The target was a NUDIX domain-containing protein from Nonomuraea, with the sequence: MTRRIDFYNDPQAPAVNSPVPSVNVVVTNEAGHILMIRCSDNDNWALPGGAIDLGESIPAAAVRETLEETGITCEVTGLVGTYSDPNHVILYTSNGEVRQEFSIVLTARAVAGEPTTSAESREVSWVPRDEMTNYRMDRSMSLRISHYLQSDGSRGPHIG

The starting binder was a nanobody, numbered sequentially along its chain: QVQLVESGGGLVQAGGSLRLSCAASGSVSSIDFMGWYRQAPGKERELVAAIDILKDKTYYADSVKGRFTISRDNAKNTVYLQMNSLKPEDTAVYYCAAYLSGSLPWYWGQGTQVTVSS

Modelled complex:
């Protein structure tokens, strides 16, 4: 079982050995509910997402990861922001990969499918926006979602 | 821009087989994903099978695993859906779909009817 361990400003964090960009996707349905997964590796709720593979564009990675983890086909509509705090370090215990945060958070709408679990997700749900605080999330995920929820359209995407 | 043309639908008895084809033309080098979706009357559109073109990796709805096979012919930019052991609940309009790099929407074919009689 792969475990993800997050370190924040931690001098005991392992040394970064993998500069891997990743995506997370705020996928909404017609009701405006947000697609969330309960992750198999740490039991936290998160946006669908994952690493961008060699040769893969940002939108393609978003569509692929959403399909693999949730069964939902999505269509990218915009950008929430970029997140690249070098003091946020992520260890994947199954292979010893150590990444610094490098995440591109997109918006998308659902265009087909129904929520379906995968090896990476114990649960997949459409979550109403006003119920997000009922779900345990890593603090970086909460931050990214809060940037989405508080966007008023008068500012550009978050740059971090 | 991509155009998608489906063929191969029709009427078949339960337990039978059909093979659907979807030929893509236009900006075909930009296609990241191709797949088959279906919609029965009064139901939402659902995934049947898809291919990630870059990774040559396939995905299937649970309801069709072991019965349906998606494949493609790179030289012809054509995707196939081999449908075996058909059941009446497979009755639907089947749509070919493609997702392009740098484009906003999925592209959809016109659909081909598959009807499975009991």
């Amino acid at each position: 079982m792969t475990r993800r361990i997050d370190f924040y400003n931690d001098p005991q964090a392992p040394a970064v050995n993998s500069p891997v960009p990743s995506v997370n996707v705020v996928v909404t349905n017609e009701a405006g509910h947000i697609l969330m997964i309960r992750c198999s590796d740490n039991d936290n709720w998160a946006l669908p997402g994952g690493a961008i593979d060699l040769g893969e564009s940002i939108p393609a990675a978003a569509v692929r990861e959403t399909l693999e983890e949730t069964g939902i086909t999505c269509e990218v509509t915009g950008l929430v922001g970029t997140y690249s705090d070098p003091n946020h370090v992520i260890l994947y215990t199954s292979n010893g990969e150590v990444r610094q945060e490098f995440s591109i958070v997109l918006t998308a709408r659902a265009v087909a499918g129904e929520p379906t679990t995968s090896a990476e997700s114990r649960e997949v749900s459409w979550v109403p926006r006003d119920e997000m605080t009922n779900y345990r999330m890593d603090r970086s995920m909460s931050l990214r979602i809060s940037h989405y929820l508080q966007s008023d359209g008068s500012r550009g995407p978050h740059i971090g | 821009q991509v155009q998608l043309v489906e063929s191969g639908g029709g009427l078949v008895q339960a337990g039978g087989s059909l093979r659907l084809s979807c030929a893509a033309s236009g900006s075909v080098s930009s296609i990241d994903f191709m797949g088959w979706y279906r919609q029965a009357p009064g139901k939402e559109r659902e995934l049947v099978a898809a291919i990630d073109i870059l990774k040559d990796k396939t995905y299937y709805a649970d309801s069709v695993k072991g019965r349906f096979t998606i494949s493609r012919d790179n030289a012809k930019n054509t995707v196939y859906l081999q449908m075996n052991s058909l059941k009446p609940e497979d009755t639907a309009v089947y749509y070919c779909a493609a997702y392009l790099s740098g484009s906003l929407p999925w592209y959809w074919g016109q659909g081909t009817q598959v009807t499975v009689s009991s």

All structures and binding outcomes described here were estimated by computation, and none was measured.

The first step, Trp106Phe in the binder's CDR3 loop, ranked far worse than the starting design. The tryptophan had rested against target Val63 and Thr73, spanning a helix and a strand. It had also hydrogen-bonded to the backbone of target Cys74 and, through its own backbone, to Glu75. With phenylalanine, the model found no reliable placement for the binder, perhaps because the smaller ring lacks both the reach and the NH donor of an indole. Trp106 stayed.

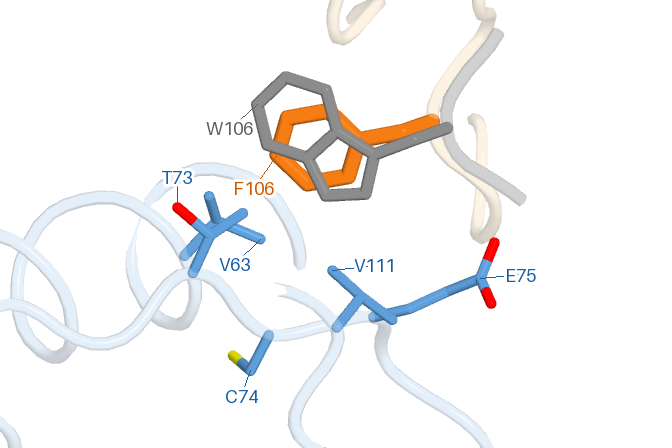
Trp106Phe is shown near target Val63, Thr73, Cys74 and Glu75, with the old side chain gray, the new one orange and target residues blue. Only one of the repeated predictions is pictured each time, with dashes for its possible hydrogen bonds; the text follows the consensus of the predictions, so the two can differ.

The second step made Tyr59Phe in CDR2, and the ranking hardly moved. Phenylalanine lay against the target's helical Leu67 and Glu68, as tyrosine had, but could not hydrogen-bond to Glu68. The hydroxyl therefore seemed to contribute little in this setting. The change was not adopted.

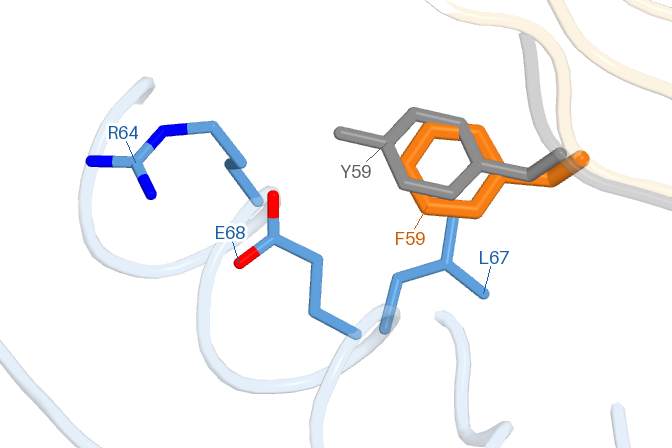
Tyr59Phe is shown beside target Arg64, Leu67 and Glu68.

With Tyr59Ser, the third step, the modelled interaction got weaker. Serine only grazed target Leu67 and no longer reached Glu68, and a new contact between binder Leu47 and target Leu67 did not compensate. Together with the phenylalanine result, this suggested that the ring's packing mattered more than the hydroxyl. The starting design remained the best so far.

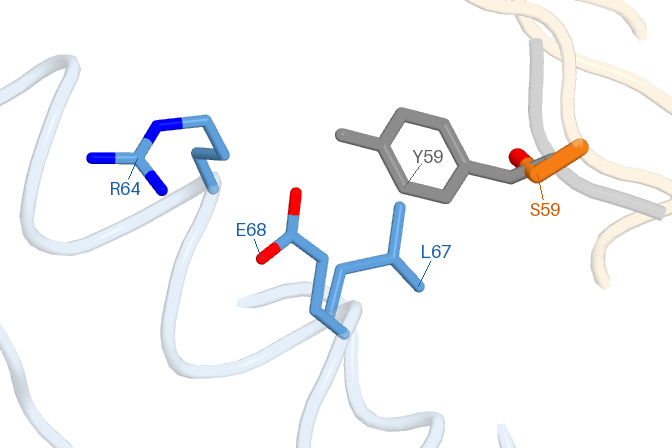
Tyr59Ser is shown beside target Arg64, Leu67 and Glu68.

The fourth step, Phe33Ile in CDR1, brought a predicted gain. Phenylalanine had covered Ala60, Val63 and Arg64 on the target helix, whereas isoleucine leaned only on Arg64. New packing appeared elsewhere, however: binder Lys55 met target Asp53, binder Tyr99 met target Ala60, and binder Leu104 met target Pro59, although binder Leu54 left target Glu56. The smaller, branched side chain may have let the neighbouring loops settle more closely. Ile33 was carried forward.

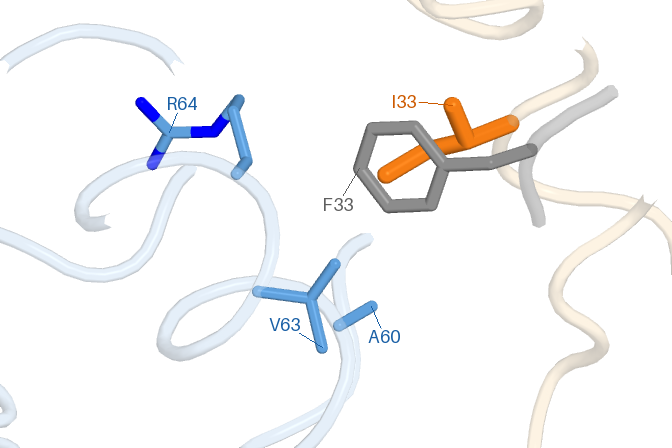
Phe33Ile is shown against target Ala60, Val63 and Arg64.

The fifth step applied Trp106Phe to the Ile33 design and produced a large predicted loss. Tryptophan had still been lying on target Val63 and Thr73 and bonding to the Cys74 backbone, and without it the binder's position again became uncertain. The change in CDR1 had apparently not eased the dependence on this indole, which was retained.

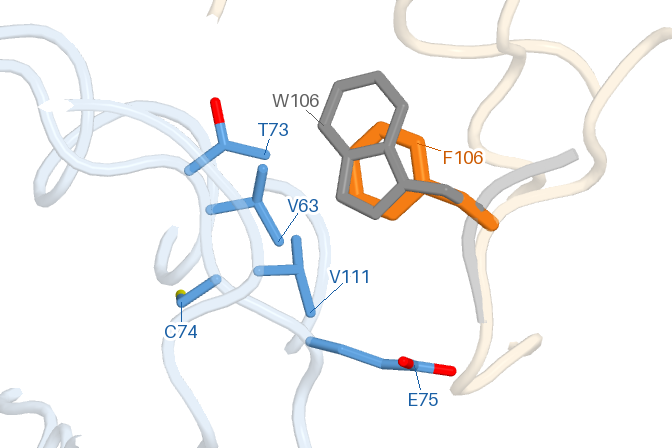
Trp106Phe is shown among target Val63, Thr73, Cys74, Glu75 and Val111.

The sixth step combined Tyr59Asn with Trp106His, leaving the design far less likely to bind, by the model. No dependable complex emerged. Asparagine removed the ring that had covered target Leu67 and Glu68, while histidine offered a smaller, more polar ring where tryptophan had met target Val63 and Thr73. Either change could have been responsible, and both were discarded.

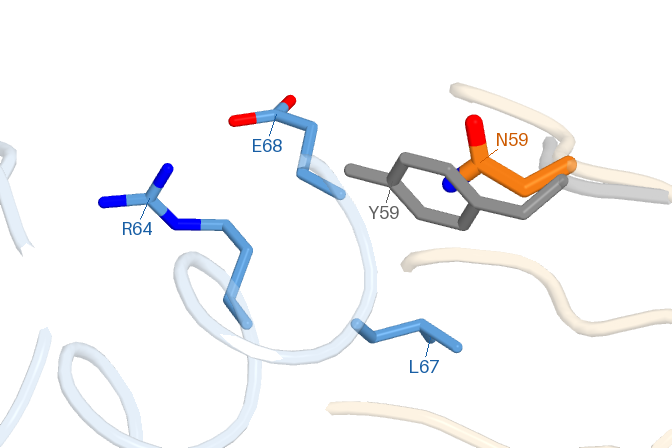
Tyr59Asn, laid onto the earlier design's pose, is shown near target Arg64, Leu67 and Glu68.

In the seventh step, Tyr59Arg and Trp106Tyr together ranked far worse than the best design so far. Arginine lay along target Leu67 and hydrogen-bonded to the Glu68 backbone. Tyrosine kept the packing with target Val63 and Thr73, and its backbone bonded to Glu75, but the bond to Cys74 was gone. Binder Asp32 and Leu54 also parted from target Ala60 and Gly55, respectively. The result was consistent with a specific need for tryptophan, although the paired changes prevented assigning the cause. Neither was kept.

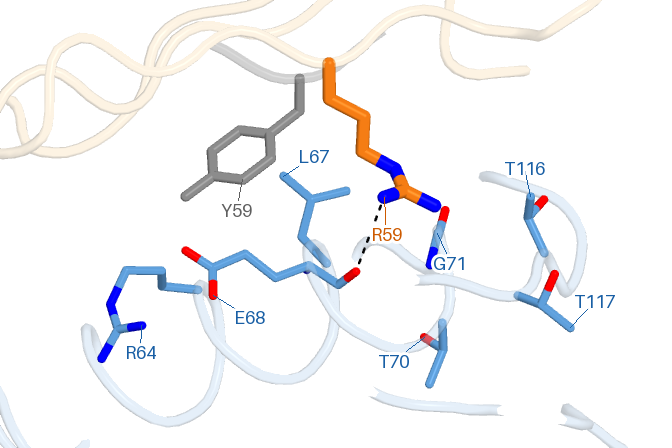
Tyr59Arg is shown with nearby target residues, including Arg64, Leu67 and Glu68.

The eighth step, Lys55Arg in CDR2, strengthened the modelled interaction. Lysine had formed a salt bridge with Asp53 in a target loop. Arginine kept it and added another to target Glu68, while lying against target Arg64 despite their shared positive charge. Its long side chain and broad guanidinium group probably suited the gap between the two acids. Elsewhere, binder Asp52 moved away from the like-charged target Glu56, and binder Asp32 and Leu54 lost their packing with target Ala60 and Gly55. Arg55 joined Ile33 in the best design so far.

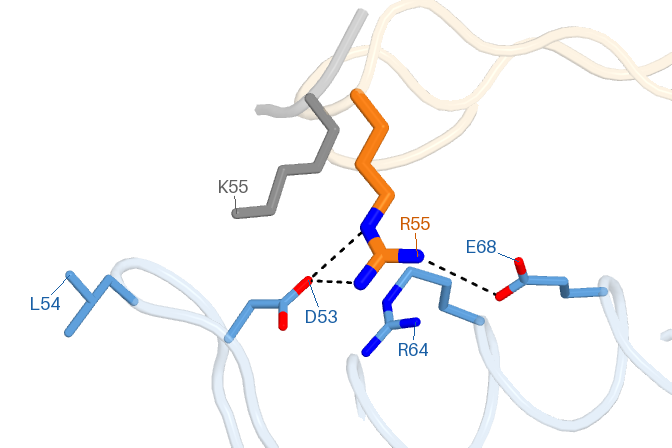
Lys55Arg is shown among target Asp53, Leu54, Arg64 and Glu68.

The ninth step paired Tyr99Ala with Gly102Asp in CDR3 and was expected to hurt greatly. Tyrosine had covered target Ala60 and Val63, and glycine had just brushed target Ser57. The variant could not be placed with confidence. Alanine may have left the nonpolar patch uncovered, or aspartate may have imposed a charge and backbone restrictions that the loop tolerated poorly. The pair was rejected.

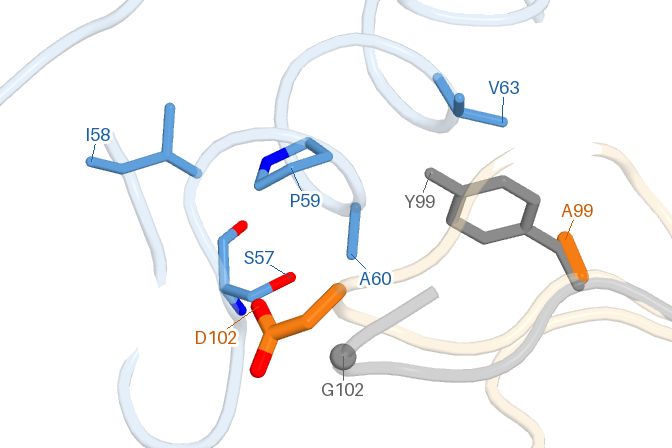
Tyr99Ala and Gly102Asp, laid onto the earlier design's pose, are shown near target Ser57, Pro59, Ala60 and Val63.

Tyr99Val and Leu104Met, the tenth step, made the modelled interaction much weaker. Tyrosine had sat on target Ala60 and Val63, and leucine on target Pro59 and Val76. Both replacements were hydrophobic, yet no trustworthy arrangement of the complex was found. Shape may have mattered, since valine is much shorter than tyrosine and methionine more flexible than leucine. Both original residues stayed.

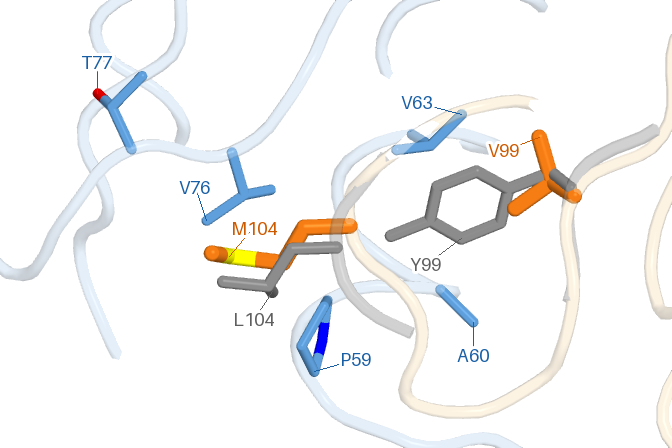
Leu104Met and Tyr99Val are shown near target Pro59, Ala60, Val63 and Val76.

The eleventh step introduced Leu54Ser and Tyr59Phe in CDR2, and the design ranked far worse. Binder Leu54 had only skimmed the target loop at Asp53 and Leu54, and serine scarcely reached its Gly55. Phe59 lay on target Arg64 and Glu68 instead of Leu67 and Glu68, and binder Leu104 lost target Pro59, although other packing appeared. Tyr59Phe alone had been neutral in the starting design, so the serine or the altered background may have been at fault, but the contacts did not explain so large a loss. Neither change was kept.

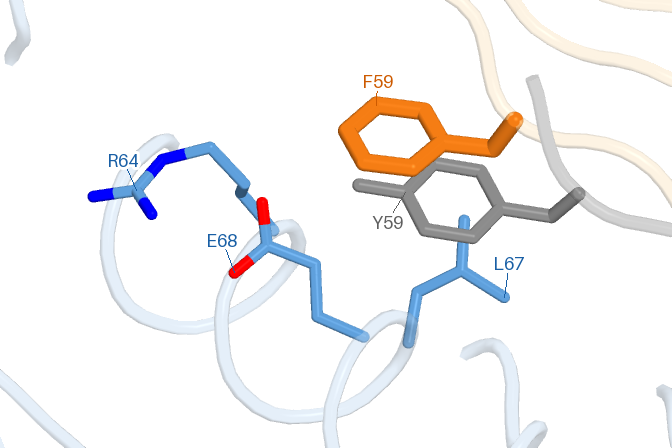
Tyr59Phe is shown with target Arg64, Leu67 and Glu68.

The twelfth step, Leu54Val in CDR2 with Pro105Ala in CDR3, left the ranking about the same. Valine settled against target Gly55, and alanine, like proline, made only glancing contact with target Glu75. Binder Asp32 and Ile33 gained packing on the target helix while binder Tyr59 and Tyr99 lost some, and these shifts may have cancelled out. The best design so far was unchanged.

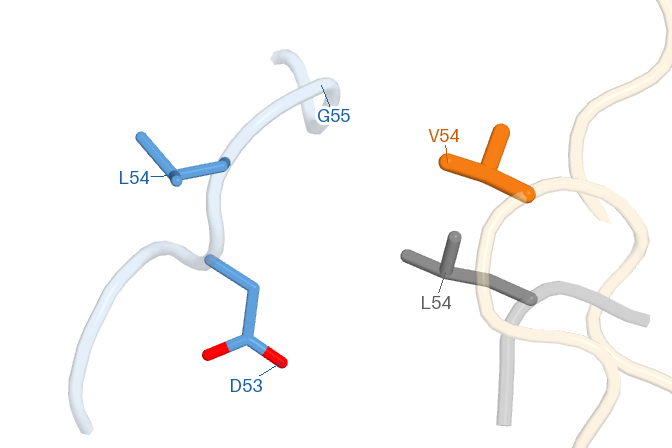
Binder Leu54Val is shown beside target Asp53, Leu54 and Gly55.

In the thirteenth step, Ile33Val in CDR1 caused a large predicted loss. Isoleucine had by then been resting on target Arg64 and Leu67, and with valine, just one carbon smaller, the model could not settle on a binding mode. Since the bulkier phenylalanine had also ranked below isoleucine, the site seemed to accept only a narrow range of sizes. Ile33 stayed.

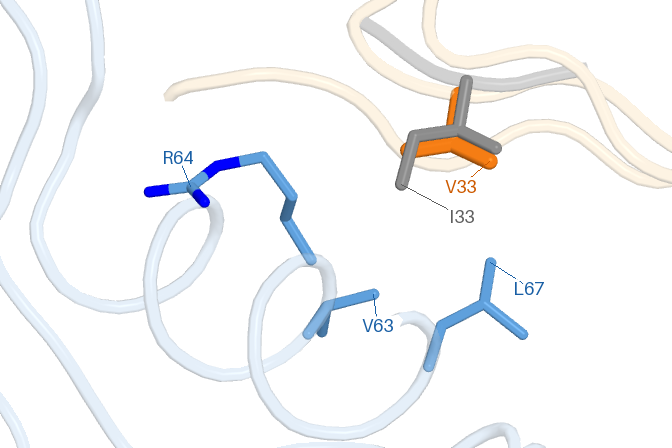
Ile33Val is shown against target Val63, Arg64 and Leu67.

The fourteenth step joined Ile33Leu to Leu54Phe and made the design far less likely to bind, by the model. Leu33 gave up the packing with target Arg64 and Leu67 and merely brushed Val63. Phe54 lay against target Gly55, while binder Trp106 lost its packing with target Glu75. Leucine matches isoleucine in size but branches farther from the backbone, so it may have fitted the helix poorly, though the phenylalanine could also have contributed. Both were dropped.

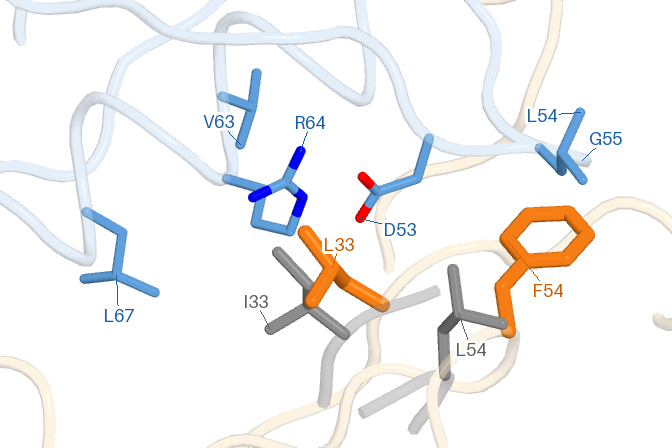
Ile33Leu and Leu54Phe are shown with target Asp53, Leu54, Gly55, Val63, Arg64 and Leu67.

Pro105Asn, the fifteenth step, was expected neither to help nor to hurt. Asparagine hardly met target Glu75, just as proline had, which suggested that this CDR3 position lay at the rim of the interface. Contacts shifted elsewhere, including loss of the bond from the binder's Trp106 backbone to target Glu75, without evident net effect. The change was not carried forward.

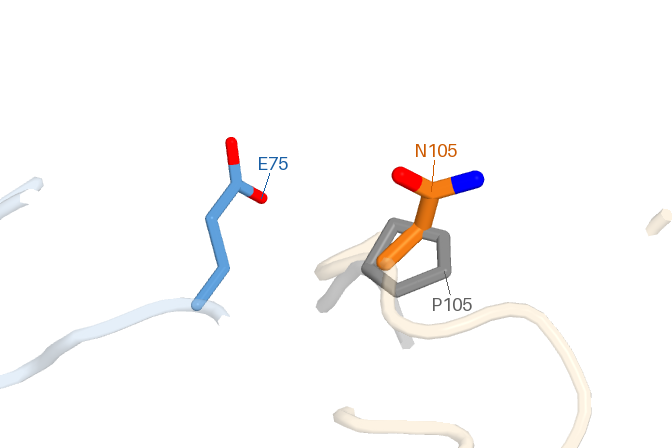
Pro105Asn is shown next to target Glu75.

The sixteenth step combined Asp52Ile in CDR2 with Pro105Arg in CDR3, and it ranked better than the best design so far. Aspartate had scarcely reached target Arg64, whereas isoleucine packed against it, plausibly using the nonpolar stretch of the arginine side chain. Arg105 stayed in only faint contact with target Glu75. Binder Asp32, Ile33 and Leu54 gained packing with target Ala60, Val63 and Gly55, respectively, while binder Tyr59 and Tyr99 lost target Leu67 and Ala60. The contacts pointed more to position 52, but neither change was tested alone. Both were kept.

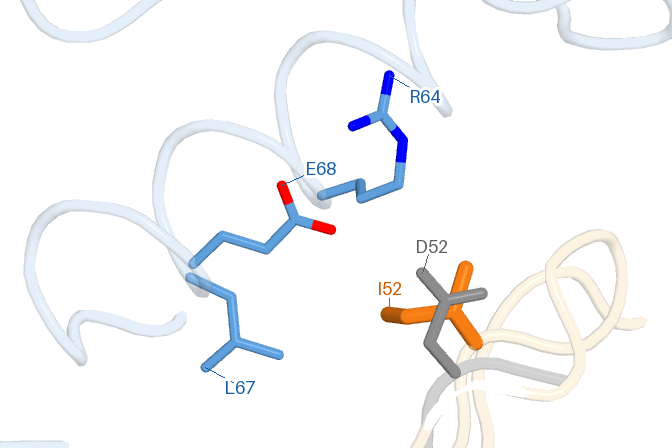
Asp52Ile is shown near target Arg64, Leu67 and Glu68.

The best design overall carried Phe33Ile, Asp52Ile, Lys55Arg and Pro105Arg. It ranked far better than the start, and its interface was predicted with confidence. Its sequence was: QVQLVESGGGLVQAGGSLRLSCAASGSVSSIDIMGWYRQAPGKERELVAAIIILRDKTYYADSVKGRFTISRDNAKNTVYLQMNSLKPEDTAVYYCAAYLSGSLRWYWGQGTQVTVSS

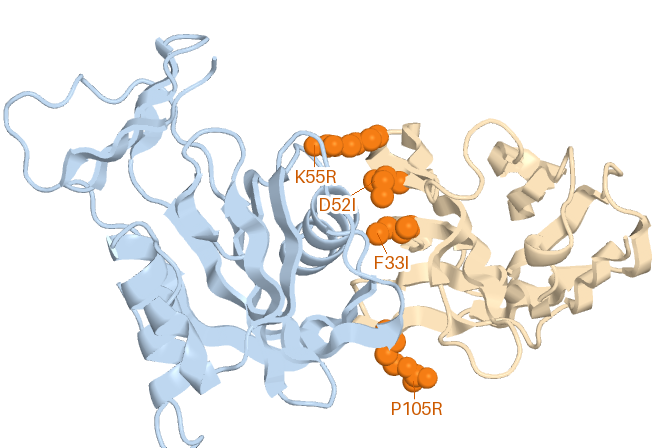
The whole final complex is shown with the target pale blue, the binder pale orange and the side chains that differ from the start as orange spheres.

Against this target, the predictions favored a binder that covered the helix from Pro59 to Glu68 and held the neighbouring strand. On the binder, that meant tryptophan at position 106, spanning target Val63 and Thr73 and bonding to the Cys74 backbone; isoleucine at 33, fitted against the helix; an aromatic ring at 59, beside target Glu68; and arginine at 55, bridging target Asp53 and Glu68. Binder Tyr99, Leu104 and Ile52 added packing along the helix, and an aliphatic residue at 54 met the adjoining target loop, though these positions were tested only in paired changes. The binder's framework residues Tyr37 and Arg45, never varied, held the target near Thr73, Ala112 and Gly113, while binder position 105 appeared to accept quite different side chains.

The predictions argued against smaller rings at binder position 106, small polar residues at 59, and either trimming or enlarging Ile33. Less certainly, they also disfavored shortening Tyr99 or placing serine at 54. Chemical similarity was no guarantee of a safe change, and the favored side chains were those that seemed to match the target's surface in both length and shape.